Biochemist: A tryptophan at the very end of the chain marks this site on 3-dehydroquinate dehydratase from Acidovorax sp.

The target is: MTKTVYVLNGPNLNLLGTREPQVYGSQTLADVEQLCTAACARHGLALVFRQSNHEGALVDWIHEAGRLHAAGQLAGVVLNAAAYTHTSVALLDAVKGTGVPVVELHISNVHARESFRHHSYLAGAARAVMCGFGVQGYALAIDGLAQW

The starting minibinder is: GAKKAAKELLKIMRAFLKELKKDAKKDKEANFAKVIVKWAIKMLKRIRGNEKKARSGIKAFRKARKDFKKQKKNGEPFKLVAYFLFYSKND

Co-folded model of the target and the binder:
């Protein structure tokens, strides 16, 4: 059966391509979805691609992926939690509680930015952390987790 | 210069790739890292004219290799933390 990749995007990523292009580049979240669609197609994977500014929505989507994981139908989760990376015990606990395999993703190199961006609540539970690969990091994470 | 830094980065990434290949069949996280590092080698020319980006990559991949060796020595599953500078507000 076809396995599914969840690509989950946290707050403000709906503005990608229009704000701070010197940090994030000019590609939009729609361009990211196209990259993810192509990467999933290369590996015969289905894609669920979502964005929310609401922490609870991201938690619920991790639970949804968790049910697919329990059924053997999840390839993995690419999670760009944006600001919630640095604040959310709720997302950490959702990842730990469901056991979903997560790639933590950042478009920019957060370790070259403000000190408050250097700590990740998610890194302890994530199977991999990828920073600074640009929007290509999404497709690359999918290529990598297809090997899991 | 930028050319020298790019050569050093490539050397580090190739050495890391060799180390990862040894473990990839038994360690799915090492297999994941292998895919990432192979791609990074292919994309090296995006940073070859930028010494600052190349040196940041050198630091990042040296740390990744150190963490890999430490986690392997400790009997821990490898967790890839990969930093690569395609985009930064501080270019």
């Amino acid at each position: 059966m076809t396995k599914t990749v969840y690509v989950l995007n946290g707050p403000n990523l709906n503005l990608l391509g229009t704000r701070e292009p010197q940090v994030y580049g000019s590609q939009t979240l729609a361009d990211v979805e196209q990259l993810c669609t192509a990467a999933c197609a290369r590996h015969g994977l289905a894609l669920v691609f979502r964005q929310s500014n609401h922490e609870g929505a991201l938690v619920d989507w991790i639970h949804e992926a968790g049910r697919l994981h329990a059924a053997g139908q999840l390839a993995g989760v690419v999670l760009n939690a944006a600001a919630y990376t640095h604040t959310s015990v709720a997302l950490l606990d959702a990842v730990k509680g469901t056991g979903v395999p997560v790639v933590e993703l950042h478009i920019s190199n957060v370790h070259a930015r403000e000190s408050f961006r250097h700590h990740s609540y998610l890194a302890g539970a994530a199977r991999a952390v990828m920073c600074g690969f640009g929007v290509q990091g999404y497709a690359l994470a999918i290529d990598g987790l297809a090997q899991w | 210069g930028a050319k020298k830094a790019a050569k050093e980065l490539l050397k580090i990434m190739r050495a890391f790739l060799k180390e990862l290949k040894k473990d990839a069949k038994k360690d799915k996280e090492a297999n994941f890292a292998k895919v990432i590092v192979k791609w990074a080698i292919k994309m090296l020319k995006r940073i070859r004219g930028n010494e600052k980006k190349a040196r940041s990559g050198i630091k990042a991949f040296r740390k990744a290799r150190k963490d890999f060796k430490k986690q392997k020595k400790n009997g821990e599953p490898f967790k890839l933390v990969a930093y690569f500078l395609f985009y930064s507000k501080n270019d």

Structural biologist: Every structure and outcome here is computed, and none is measured. Mutations are always in the binder, which has 91 residues, so any higher residue number belongs to the target. Each step is compared with the baseline, the best design so far.

Biochemist: How do you rate E29→I with N31→Q, in helix 2: positive, negative or null for affinity?

Structural biologist: Null, by prediction, so neither is kept. E29's salt bridge to target R127 gives way to an isoleucine grazing W148, while position 31 still only brushes Q147. The binder shifts and its F78 gains a backbone hydrogen bond with V129, which may offset the loss.

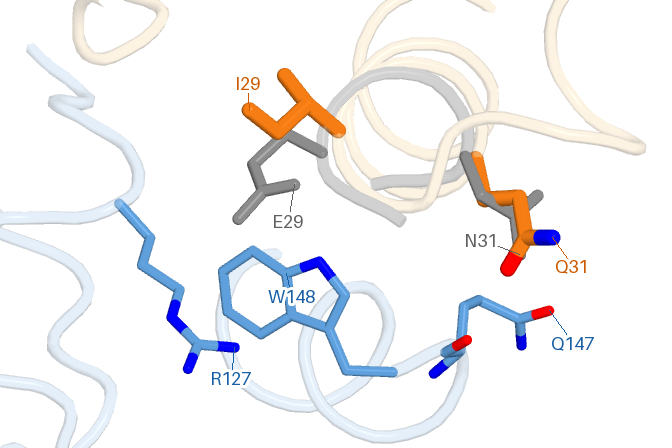
E29→I and N31→Q near target R127, Q147 and W148, with old side chains gray, new ones orange and target residues blue. Throughout, dashed lines are the polar contacts of just the one model drawn; the text follows the consensus of the predictions, so the two can differ.

Biochemist: Is binding stronger or weaker with I36→V in helix 2 and F84→I in the loop after the strand?

Structural biologist: Predicted weaker, so the baseline stands. The shorter valine keeps target F133 but loses M130 and L140. Position 84 loses its F133 packing and its backbone hydrogen bonds to C131 and F133, and nearby backbone pairing frays. Either mutation could be responsible.

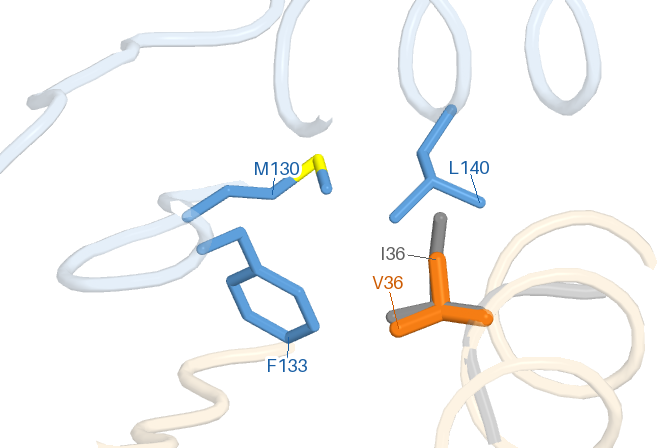
I36→V with target M130, F133 and L140.

Biochemist: True or false: F32→S in helix 2, with L80→F just before the strand, would favor binding.

Structural biologist: False; the pair is predicted to disfavor it greatly and is dropped. F32 fills a largely hydrophobic pocket formed by target V103, A128, M130, A141, G144, L145 and W148, while L80's backbone pairs with V129. The variant cannot be placed reliably. Serine plausibly leaves that pocket empty, though L80→F may contribute.

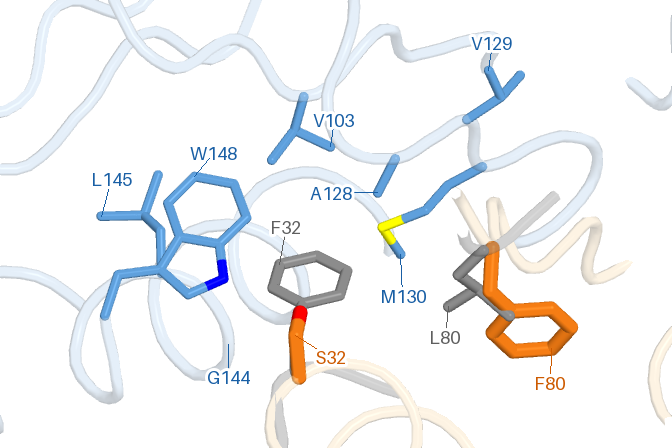
F32→S and L80→F laid onto the earlier design's pose, near target V103, V129, M130 and W148.

Biochemist: What do F32→N and W39→V, both in helix 2, do to complex formation?

Structural biologist: It is predicted to be strongly disfavored, and the baseline stays. No dependable binding arrangement emerges. Polar asparagine seems ill suited to F32's pocket, and valine offers less surface than W39 lays across target F133, Q136 and L140.

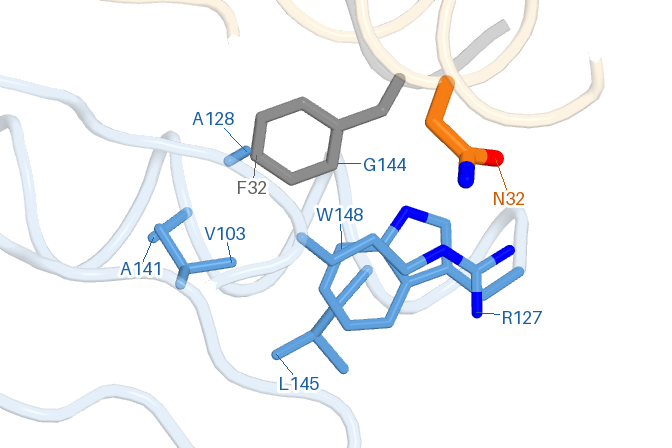
F32→N with target V103, A128, L145 and W148.

Biochemist: Evaluate F84→R: better binder, worse or equivalent?

Structural biologist: Equivalent in the model, and not kept. Position 84 exchanges its F133 packing and backbone bonds to C131 and F133 for a backbone bond to G132. The aromatic ring appears dispensable in this baseline.

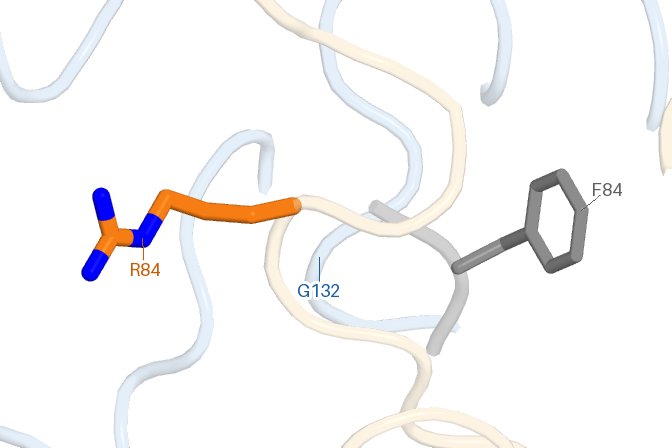
F84→R beside target G132, with the old binder laid onto the new pose.

Biochemist: What happens to binding with N31→K and I36→F in helix 2?

Structural biologist: It is expected to go down, so both are dropped. K31 settles against target Q147, but F36 holds no consistent contact where isoleucine reaches M130, F133 and L140. The ring may fit this spot poorly, although its effect is not isolated.

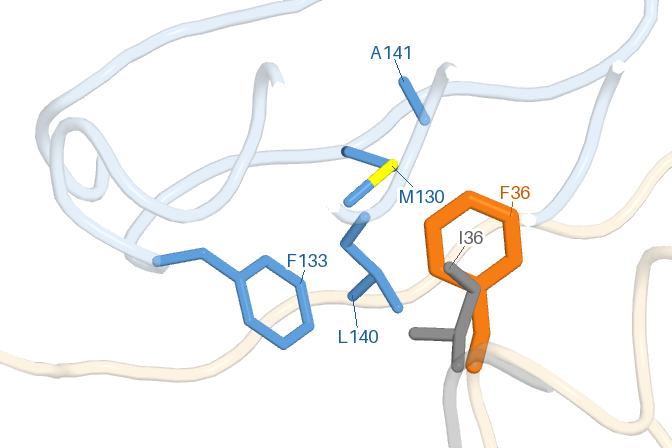
I36→F with target M130, F133, L140 and A141.

Biochemist: Rate F86→P, in the loop after the strand, for affinity.

Structural biologist: Most likely null, the prediction says, and the baseline holds. Proline has no backbone NH to donate, and both the bond to target G132 and the contact with F133 disappear. The contacts don't explain why that costs so little.

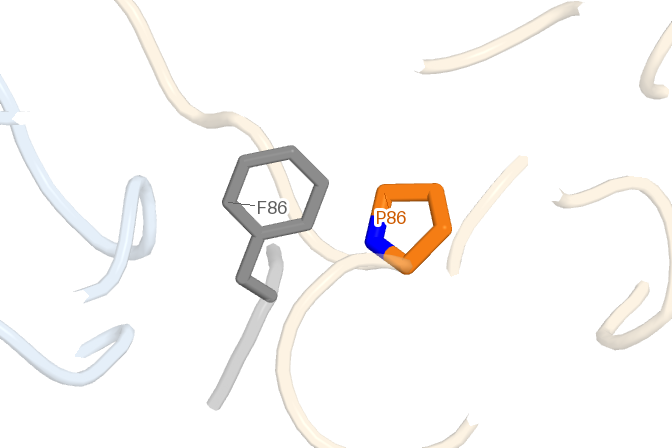
F86→P, with the old binder laid onto the new pose and no target residue close enough to draw.

Biochemist: And its neighbor, L85→D: stronger or weaker?

Structural biologist: Predicted much stronger, and this becomes the baseline. Leucine rests against target N109, whereas aspartate only skims N109 and G132. A small polar side chain may suit this polar target loop better, but such light contacts don't account for so large a gain.

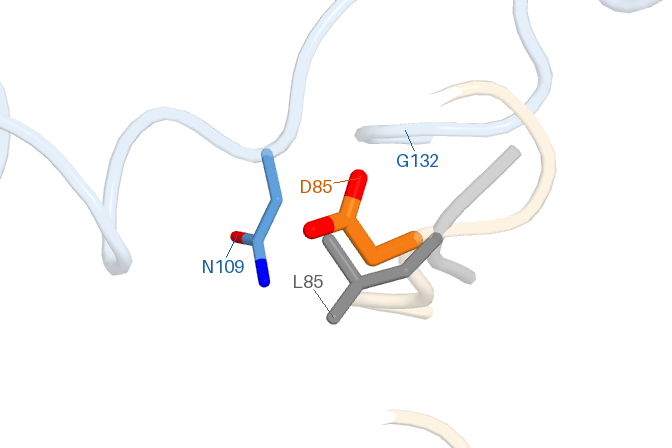
L85→D beside target N109 and G132.

Biochemist: True or false: F32→Q with I36→E would favor binding.

Structural biologist: False; modelled binding is far worse, so neither carries forward. The variant has no trustworthy placement. Putting an amide in F32's pocket and a charge against target M130 and L140 would probably strip polar groups of water with little in return.

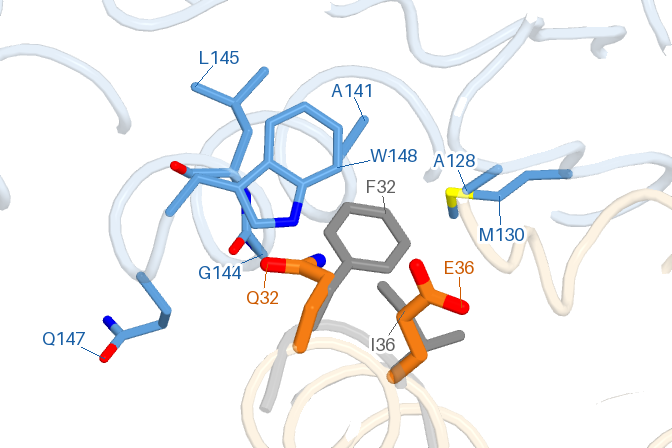
F32→Q and I36→E laid onto the earlier design's pose, near target A128, M130, L145 and W148.

Biochemist: Predict the effect of F84→Q on complex formation.

Structural biologist: It is predicted to be disfavored, so F84 stays. The backbone bond to target C131 survives, but binder F32 loses M130 and A141, even as V35 gains Q147. The cost may arise indirectly, in how the helix sits.

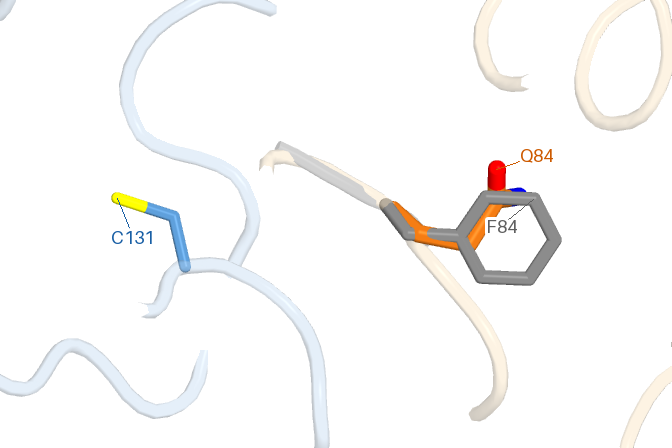
F84→Q beside target C131.

Biochemist: Is A82→L, in the strand, better, worse or equivalent?

Structural biologist: A better binder by prediction, and the new baseline. Position 82 keeps its backbone bonds to target V129 and C131 and still lies against F133, which leucine may cover more fully. Elsewhere, binder E29, V35 and Y83 gain contact with W148, Q147 and V110, respectively, while F84 loses its bond to C131.

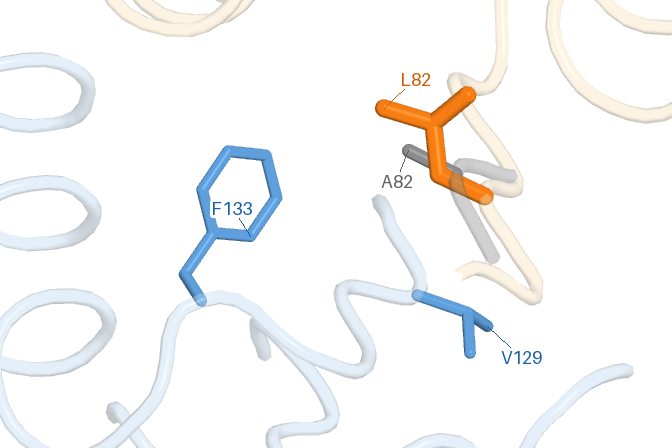
A82→L with target V129 and F133.

Biochemist: What happens to binding with the loop pair F84→K and D85→F?

Structural biologist: It is expected to fall sharply, and the pair is dropped. In this baseline, D85 nestles against target S108, N109 and G132 and hydrogen-bonds to N109's backbone. Phenylalanine trades all that for F133, while position 84 swaps a backbone bond with G132 for contact with H111. This fits a preference for aspartate at 85, though lysine may share the blame.

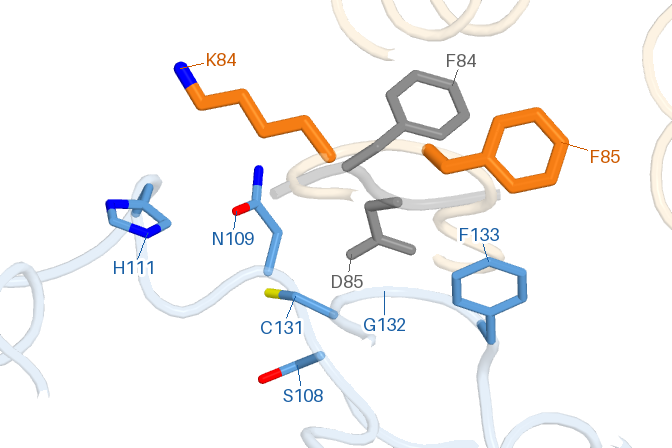
D85→F and F84→K with target S108, N109, H111, G132 and F133.

Biochemist: Positive, negative or null for affinity: E29→G with W39→D, in helix 2?

Structural biologist: Positive, as computed, and both join the baseline. Glycine retains only a trace of E29's contact with target W148. D39 keeps L140, loses F133 and sits near the like-charged D143, none of which explains a gain. However, binder M43 now meets L140 and F84 meets F133, so removing the bulky tryptophan may let other residues settle. Neither mutation can be credited alone.

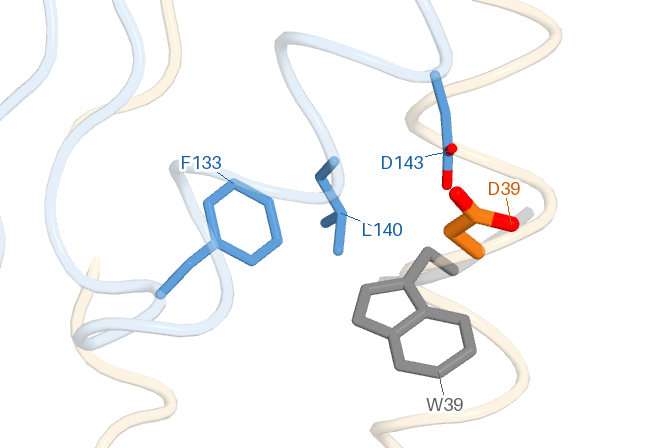
W39→D with target F133, L140 and D143.

Biochemist: Stronger or weaker for K79→W, in the loop before the strand?

Structural biologist: Weaker in the model, so K79 stays. Lysine lies along target R127 and hydrogen-bonds to the backbone of A123, G124 and A126, at a helix end where exposed carbonyls suit a positive charge. Tryptophan loses those bonds and scarcely reaches R127.

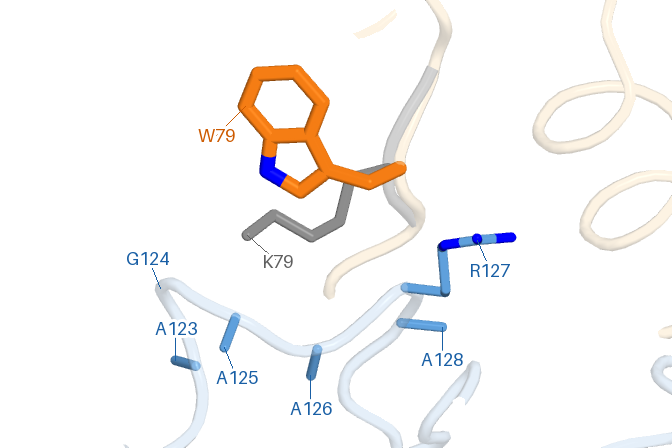
K79→W with target A123, G124, A126 and R127.

Biochemist: True or false: K79→L with F84→Q would favor binding.

Structural biologist: False; predicted binding is about unchanged, and the baseline remains. Leucine also loses lysine's hydrogen bonds but stays against target R127. Q84 gives up F133 and bonds to the backbone of C131 and G132. Those bonds may compensate, or contact with R127 may be what position 79 chiefly needs.

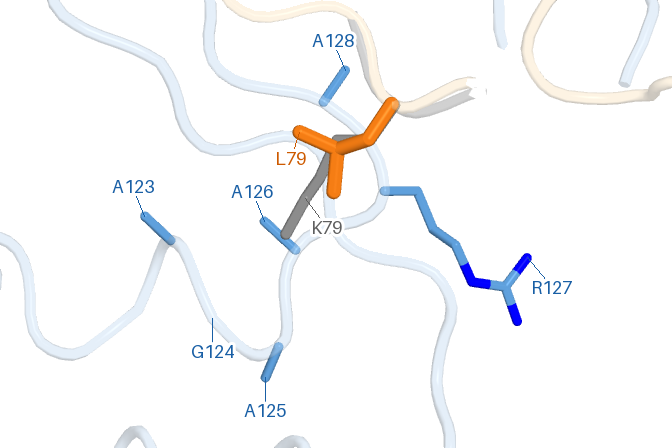
K79→L with target A123, G124, A126 and R127.

Biochemist: How does complex formation fare with F32→E and L80→Y?

Structural biologist: It is predicted to be heavily disfavored, so neither is kept. E32 forms a salt bridge with target R127 and a hydrogen bond with W148, but abandons V103, A128, M130 and L145. Y80 keeps its backbone bond to V129 and adds contact with A128 and M130. These gains apparently cannot replace a ring in the pocket, though tyrosine could carry its own cost.

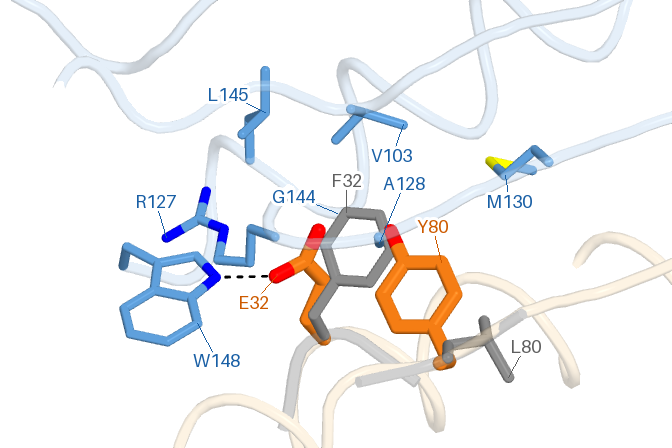
F32→E and L80→Y with target V103, R127, A128, M130 and W148.

Biochemist: Evaluate A40→F, in helix 2.

Structural biologist: Equivalent by prediction, so alanine stays. Either side chain touches target F133. Binder F84 gains G132 while I36 loses F133, suggesting that the extra bulk merely redistributes packing.

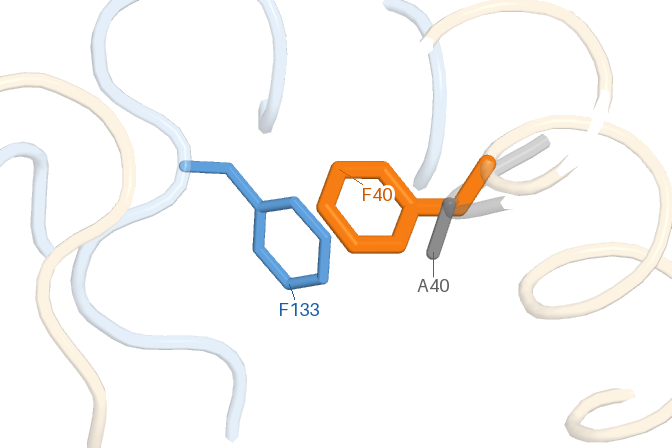
A40→F beside target F133.

Biochemist: What happens to binding with F32→Y and F84→L?

Structural biologist: It is expected to rise, and both are kept. Tyrosine meets the same pocket residues as phenylalanine. L84 retains target F133 and adds contact with G132 and a backbone bond to C131. Binder R46 gains Q136 and Y87 gains I107, although I36 and A40 lose F133. A better seated loop may help, but the mutations' effects cannot be separated.

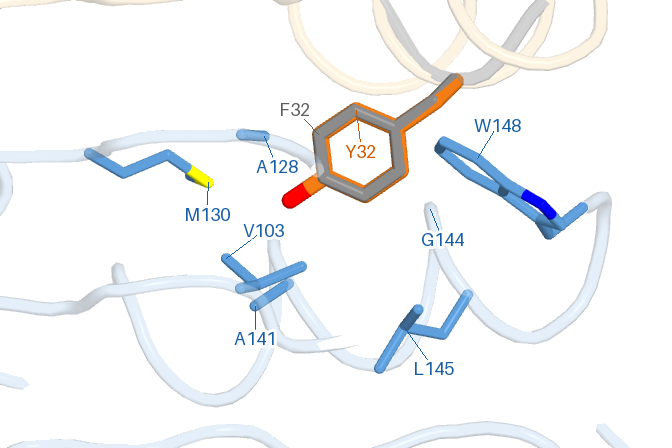
F32→Y with target V103, A128, M130, G144, L145 and W148.

Biochemist: Which design comes out best overall?

Structural biologist: The one carrying E29→G, F32→Y, W39→D, A82→L, F84→L and L85→D. Its interface is confidently modelled, and it is predicted to bind far better than the start.

Its sequence is: GAKKAAKELLKIMRAFLKELKKDAKKDKGANYAKVIVKDAIKMLKRIRGNEKKARSGIKAFRKARKDFKKQKKNGEPFKLVLYLDFYSKND

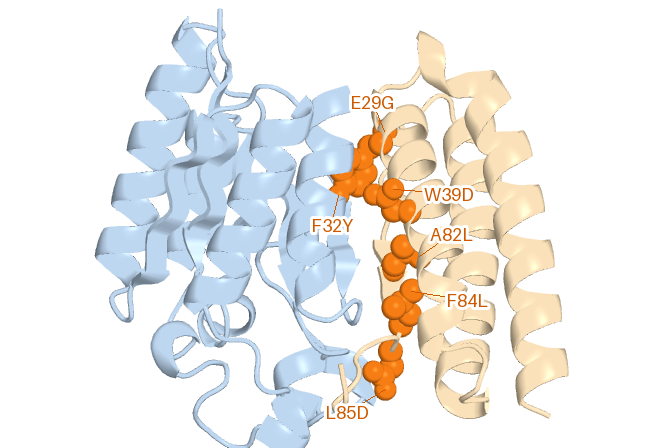
The whole final complex, with the target pale blue, the binder pale orange and side chains that differ from the start as orange spheres.

Biochemist: So what does this target want from a binder?

Structural biologist: The predictions favor a helix covering the hydrophobic patch, beside a strand whose backbone pairs with target V129 and C131. On the helix, they favor phenylalanine or tyrosine at 32, in the pocket by W148, and isoleucine at 36, against M130 and L140. Position 39 need not be large.

Around the strand, they favor leucine at 82, against F133, and especially aspartate at 85, near N109. Both are supported by single mutations. Lysine suits 79, where tryptophan does worse. Position 84 depends on context, with leucine in the best design.

The main thing to avoid is a non-aromatic polar or charged residue at 32. Every such variant is predicted to bind far worse, although each carries a second mutation. With the same caveat, the predictions argue against valine, phenylalanine or glutamate at 36, and against phenylalanine at 85.